User: The target is a bacterial GIY-YIG nuclease family protein: MYYVYILQSKKNQSLYIGYTTDIEKRLTEHNSGKSQATRPFRPYELIYYEAFVNMKDAKSREEYLKSGWGRRTINKMLKNYFL

The starting binder is a nanobody, numbered sequentially along its chain: QVQLQESGGGLVAAGGSLRLSCAASGNISSIRIMGWYRQAPGKERELVASILSPRSIVYADSVKGRFTISRDNAKNTVYLAMASLKPEDTAVYYCAARTVFESPSSTSSEELYLYWGQGTQVTVSS

Predicted starting complex, target first:
């Protein structure tokens, strides 16, 4: 399975969107400081993920969620979490 | 095109209380995080508190247990209840608002705030 996930920083409340084949391992890598993009604002919490059987579909979804239209989608699908 | 209007600042004796309000208006549909920063003369602007939801609130260590941030989503208003005020809390307090999304070029959380109020003075006399 191929995963697209959303983390939230406990330090500055910002979201991070990523792709992985192993969510638990990847979250551990982020929180241990192995990723430059997430290192300054650790720790992170997993708040959402989607699973795909096809890698290209997962990568396309990651790209979409990082786009301006994807931001609108995130605001709608996580509406209650943000309230 | 988001406007932030602060109110509630003023002069108060040490040990006293104030409540700041910040009302957001305009194109606010993407604004998810609101907060308060403060700047004392000759010092850098610093985070006081920020709120996404009742379950996601950040406080500066210097105000924990004394200040409470809250939000009324129906009024698009954020509040800062300040208790047990000290002279060290004297500053201009700024309301700020942002999305939940990071900018690739940002190196600090302050840089992610897109909109700022004009500031309201809080003065705590000894």

Where does it sit?

Advisor: The modelled site combines the target's strand and loop residues around Q8 to L15 with helical residues including R71, I74, N75, Y81 and F82. All three nanobody CDRs take part. Every structure here is computed, and every binding effect is predicted from those structures rather than measured.

User: Does L52F in the binder's CDR2 compromise recognition of the target?

Advisor: Yes, predicted recognition is compromised. L52 rests against target F82, and phenylalanine also reaches Q8, Q13 and Y81. However, binder S56 loses a hydrogen bond to Q13, and binder V100 loses contact with F82. The rigid ring may crowd its neighbours. The starting design remains the current lead.

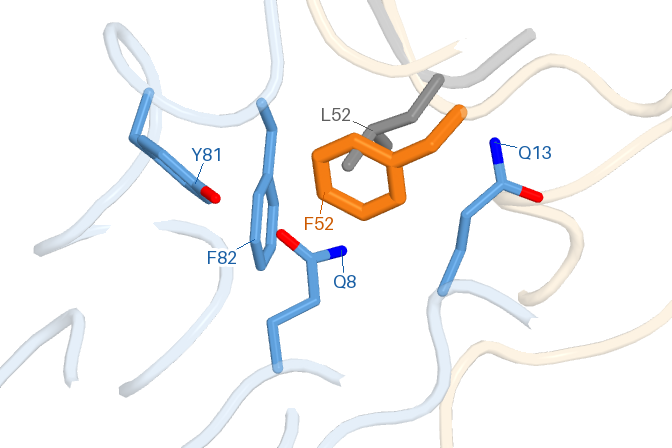
L52F near target Q8, Q13, Y81 and F82, with the old side chain gray, the new one orange and the target's residues blue. Each close-up shows one of several predicted models, with close polar atoms joined by dashes; the text counts only contacts that most of the models share.

User: True or false: relative to the current lead, R32K/L52M would favor binding.

Advisor: True, by prediction, and this mutant becomes the current lead. In CDR1, K32 gives up arginine's hydrogen bonds to target N75 but lies against N75 and F82. M52 extends leucine's contact with target F82 to Q8 and Y81. Flexible methionine may fit where a ring is awkward, though neither substitution can take sole credit.

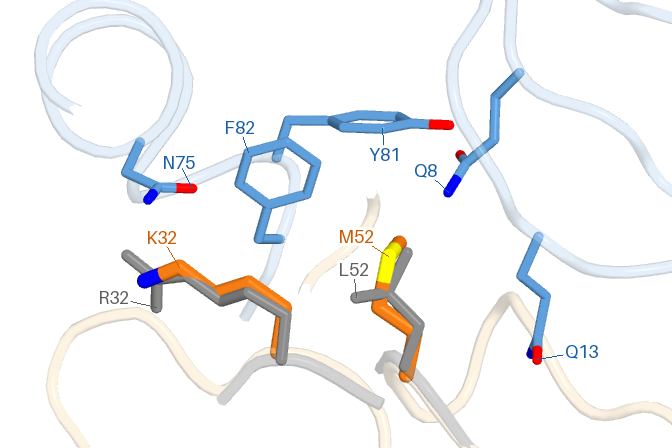
R32K/L52M with target Q8, Q13, N75, Y81 and F82.

User: Say whether S53N in CDR2 raises binding.

Advisor: It does in the model, so it is carried forward. Serine only grazes target F82 and L83. The longer asparagine hydrogen-bonds to the backbone of Y81 and F82 and nestles against L83. That apparently outweighs the loss of binder S50's backbone hydrogen bond to target Q13.

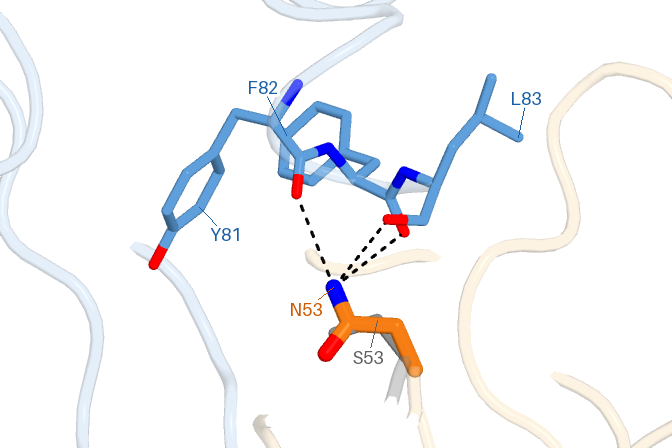
S53N beside target Y81, F82 and L83.

User: Before I put F101S on the order sheet, does it hurt binding?

Advisor: Yes, predicted binding suffers badly. In CDR3, F101 lies against target L15, R71, I74 and N75. Serine loses those contacts and takes over binder V100's backbone hydrogen bond to L15, while binder E102 shifts from target S14 toward I17. The loop seems to slip without its large hydrophobic anchor.

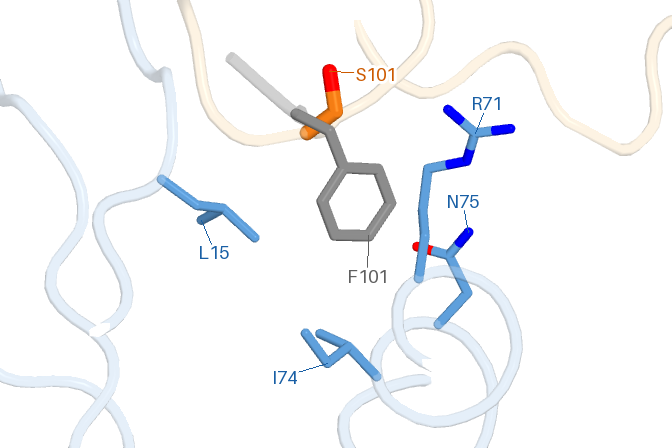
F101S with target L15, R71, I74 and N75.

User: True or false: E102K/S109P in CDR3 makes the nanobody a weaker binder.

Advisor: False; predicted binding hardly shifts, and the current lead stays. E102 hydrogen-bonds to target N12 and S14, whereas lysine just brushes S14 and L15. Neither serine nor proline at 109 holds a lasting contact. Glutamate's hydrogen bonds therefore look dispensable.

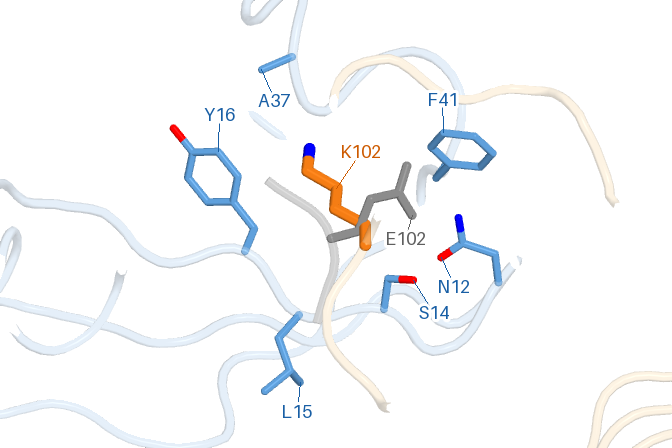
E102K near target N12, S14, L15 and F41.

User: Does F101I compromise recognition?

Advisor: Yes, severely, according to the prediction. Of the ring's side-chain contacts, isoleucine retains only target R71, though its backbone hydrogen-bonds to L15. Binder E102 also stops resting against target S14. Hydrophobicity alone seems insufficient without phenylalanine's reach and flat shape.

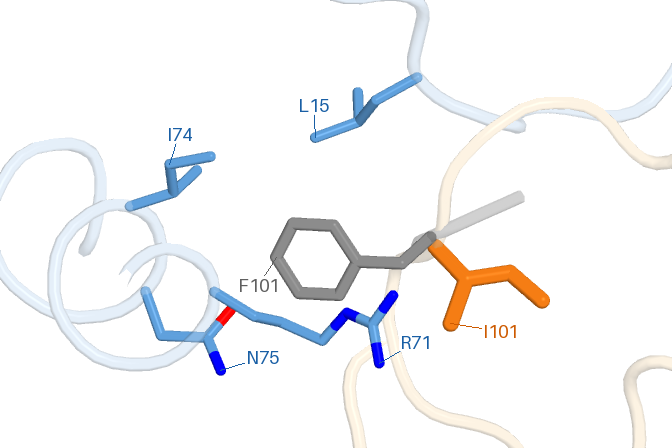
F101I with target L15, R71, I74 and N75.

User: True or false: S106A in CDR3 would favor binding.

Advisor: False; binding is predicted to be essentially unaffected. Neither residue engages the target consistently, so removing the hydroxyl probably costs little. The current lead keeps S106.

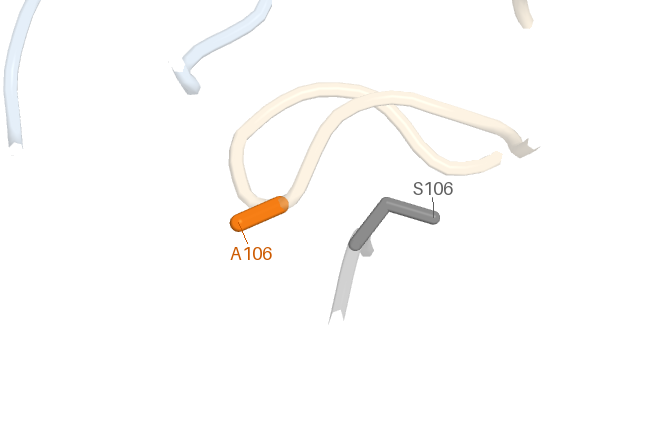
S106A, with the old binder laid onto the new pose and no target residue close enough to draw.

User: Say whether I28T/E102K raises binding.

Advisor: It doesn't; predicted binding is flat, so neither substitution is adopted. CDR1 position 28 makes no stable contact as isoleucine or threonine. K102 trades glutamate's hydrogen bonds to target N12 and S14 for a backbone hydrogen bond with R71, possibly an even exchange.

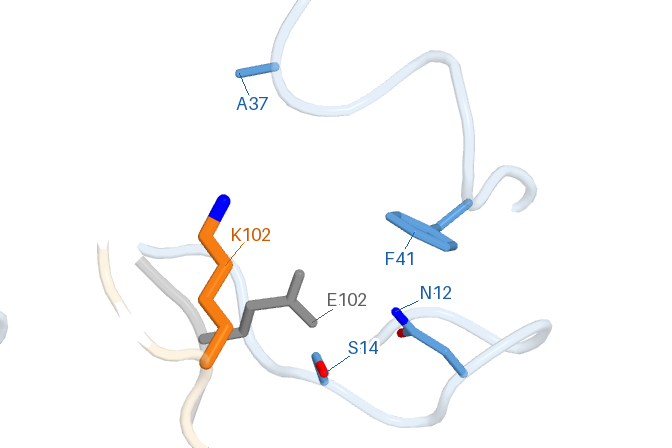
E102K near target N12, S14, A37 and F41.

User: Before I order L112D, does it hurt binding?

Advisor: No, it is essentially neutral in the model. This CDR3 position has no persistent target contact with either side chain, which may be why it tolerates a charge. The current lead is unchanged.

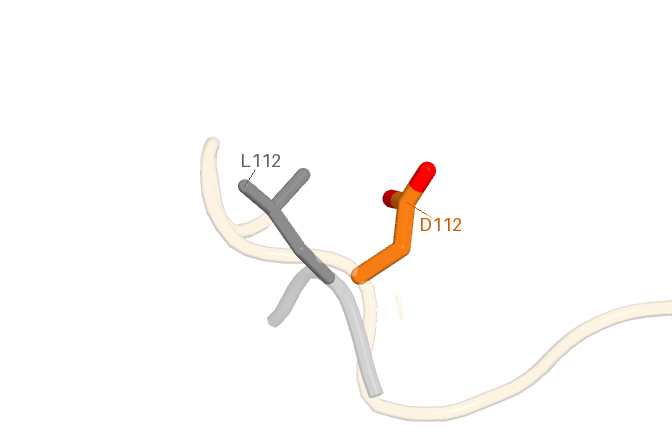
L112D, with no target residue close enough to draw.

User: True or false: I33P/N53R makes it a weaker binder.

Advisor: True, it is predicted to be far weaker, and no reliable complex emerges. In the current lead, CDR1's I33 leans on target Q13, and N53 bonds to the backbone of target Y81 and F82. Proline could distort CDR1, or arginine could be too long for asparagine's place; this pair cannot tell us which.

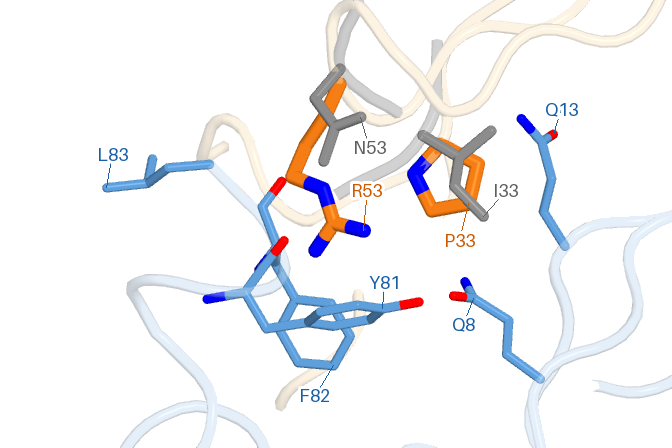
I33P/N53R laid onto the earlier pose, with target Q8, Q13, Y81, F82 and L83.

User: Does R98E in CDR3 compromise recognition?

Advisor: Yes, predicted recognition falls sharply, with no dependable docking arrangement. R98 hydrogen-bonds to target S14 and the backbone of N12. Glutamate is shorter, oppositely charged and unable to donate hydrogen bonds from its side chain, so it probably cannot replace those links.

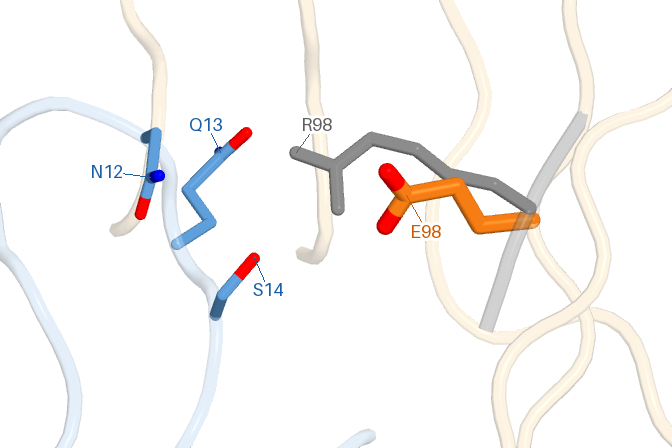
R98E laid onto the earlier pose, beside target N12, Q13 and S14.

User: True or false: S50M/F101Y would favor binding.

Advisor: False; it is expected to disfavor binding strongly, and the mutant's placement is uncertain. Methionine removes the CDR2 hydroxyl at a position that hydrogen-bonds to target Q13. Tyrosine adds a hydroxyl to the ring that sits against target L15, R71, I74 and N75. Either could be responsible.

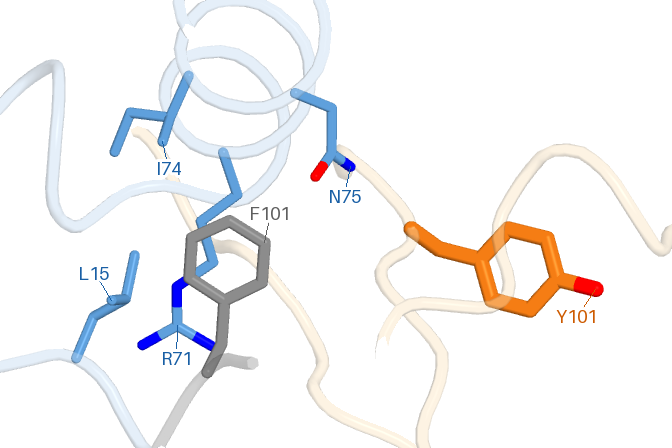
F101Y laid onto the earlier pose, with target L15, R71, I74 and N75.

User: Say whether E102K/L112D raises binding.

Advisor: It does, as modelled, and this mutant becomes the current lead. K102 exchanges glutamate's hydrogen bonds for glancing contacts with target S14, F41 and R71, and D112 now skims S14. Such light contacts don't explain the gain. L112D alone and the earlier E102K mutants are neutral, so the benefit may depend on the combination.

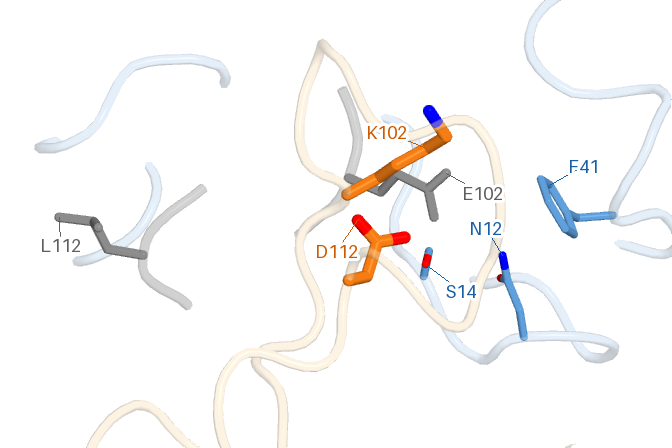
E102K/L112D near target N12, S14 and F41.

User: Before V100D goes on the order sheet, does it hurt binding?

Advisor: Yes, predicted binding suffers greatly, and the model finds no convincing pose. In CDR3, V100 pairs backbone to backbone with target L15 and tucks its side chain against L15 and F82. Burying a charge on that hydrophobic surface is probably costly.

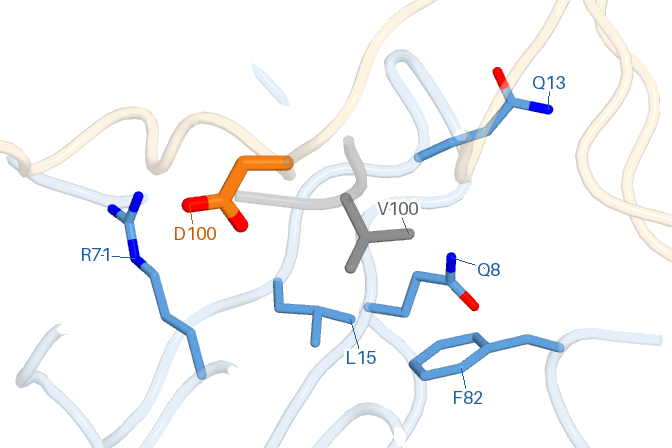
V100D laid onto the earlier pose, with target Q8, Q13, L15, R71 and F82.

User: True or false: I33V/V100I makes it a weaker binder.

Advisor: True, much weaker by prediction. Both positions keep their partners: target Q13 for 33, and L15 and F82 for 100. Elsewhere, binder K32 loses target N75, M52 loses Y81, and R98 loses its hydrogen bond to S14, while N53 gains a bond to F82's backbone and F101 gains contact with N75. Small size changes may disturb a close fit, but the substitutions cannot be separated.

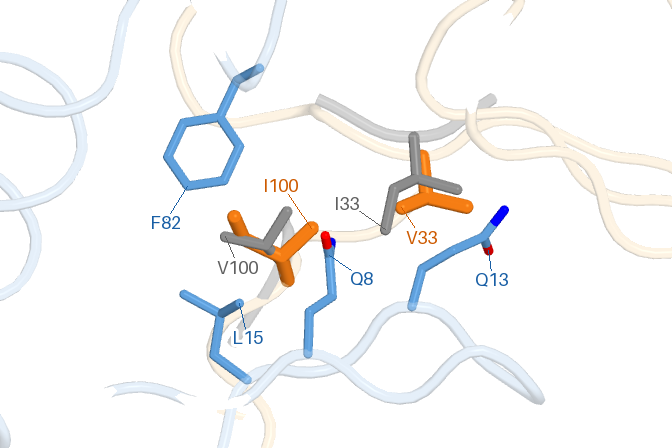
I33V/V100I with target Q8, Q13, L15 and F82.

User: Does I33L/S109E compromise recognition?

Advisor: Yes, heavily in the prediction, which yields no trustworthy arrangement. Leucine changes the branching of the side chain against target Q13. Glutamate adds bulk and charge where S109 lightly touches target N12 and F41. Either might spoil the fit.

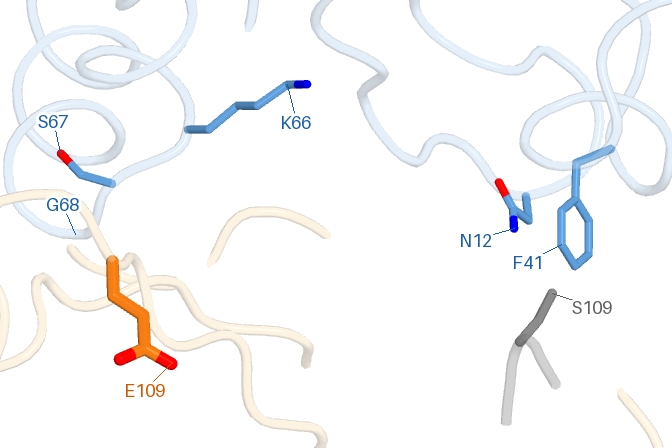
S109E laid onto the earlier pose, near target N12, F41, K66, S67 and G68.

User: True or false: N53S/K102A would favor binding.

Advisor: False; it is predicted to disfavor binding. Serine loses asparagine's hydrogen bond to target Y81's backbone and only grazes F82 and L83, although binder S50 regains its backbone bond to Q13. Alanine keeps just a faint contact with target S14, dropping F41 and R71. The result agrees with the earlier S53N gain, though K102A may contribute.

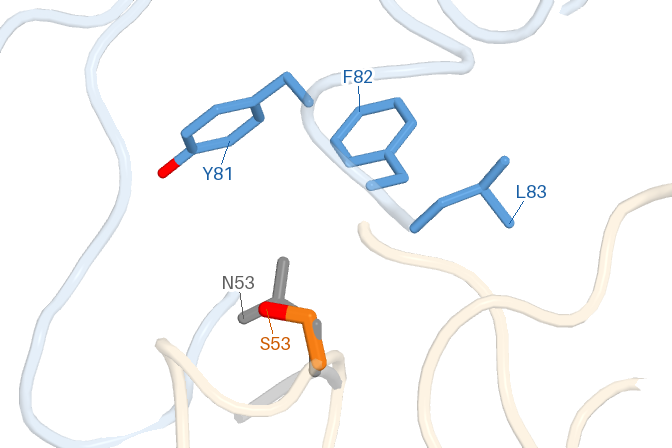
N53S beside target Y81, F82 and L83.

User: Say whether M52L/K102A raises binding.

Advisor: It doesn't; it lowers predicted binding. Leucine keeps target F82 but loses Q8 and Y81, and A102 again only brushes S14. Backbone hydrogen bonds gained between binder S50 and target Q13, and between binder N53 and target F82, don't compensate. Methionine's reach may matter, but K102A again clouds the attribution.

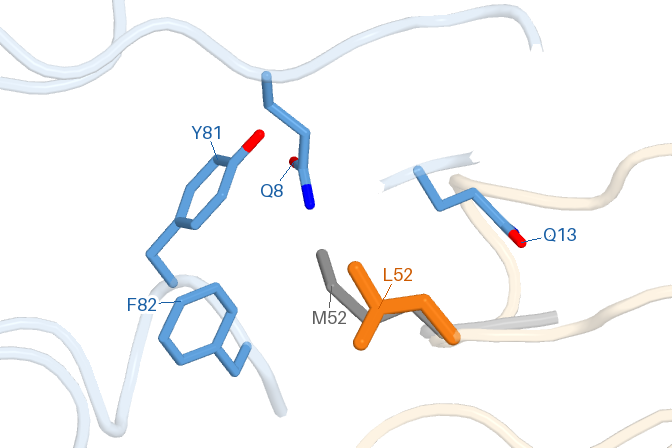
M52L with target Q8, Q13, Y81 and F82.

User: Which design comes out best overall?

Advisor: The one carrying R32K/L52M/S53N/E102K/L112D, which has a confidently modelled interface and is predicted to bind far better than the start: QVQLQESGGGLVAAGGSLRLSCAASGNISSIKIMGWYRQAPGKERELVASIMNPRSIVYADSVKGRFTISRDNAKNTVYLAMASLKPEDTAVYYCAARTVFKSPSSTSSEEDYLYWGQGTQVTVSS

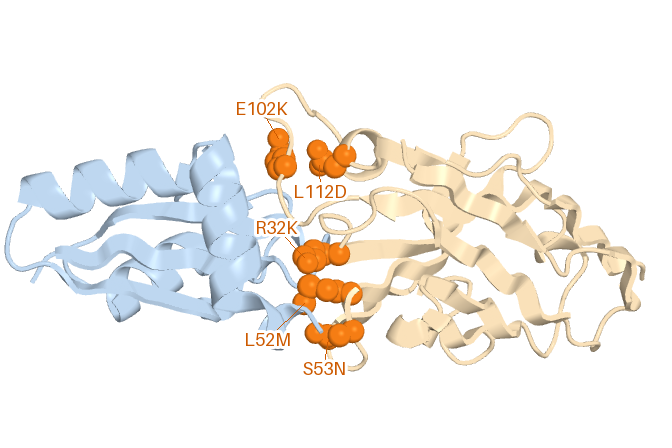
The final complex, with the target pale blue, the binder pale orange and side chains that differ from the start as orange spheres.

User: What does this target want from a binder?

Advisor: The predictions favor a hydrophobic CDR3 anchor with polar support. That means phenylalanine at binder 101 against target L15, R71 and I74, valine at 100 against L15 and F82, and arginine at 98 donating hydrogen bonds to N12 and S14.

In CDR2, they favor asparagine at 53 bonding to target Y81's backbone and, less certainly, flexible methionine at 52, introduced alongside K32. Binder I33, S50, S56 and V58 surround target Q13 and are sensible to retain; every mutant altering 33 fares much worse, though each carries another substitution. K102 and D112 are favored as a pair, while 28 and 106 appear tolerant.

The predictions argue against smaller side chains at 101, acidic ones at 98 or 100, and phenylalanine at 52. Even conservative changes around 33 and 100 look risky.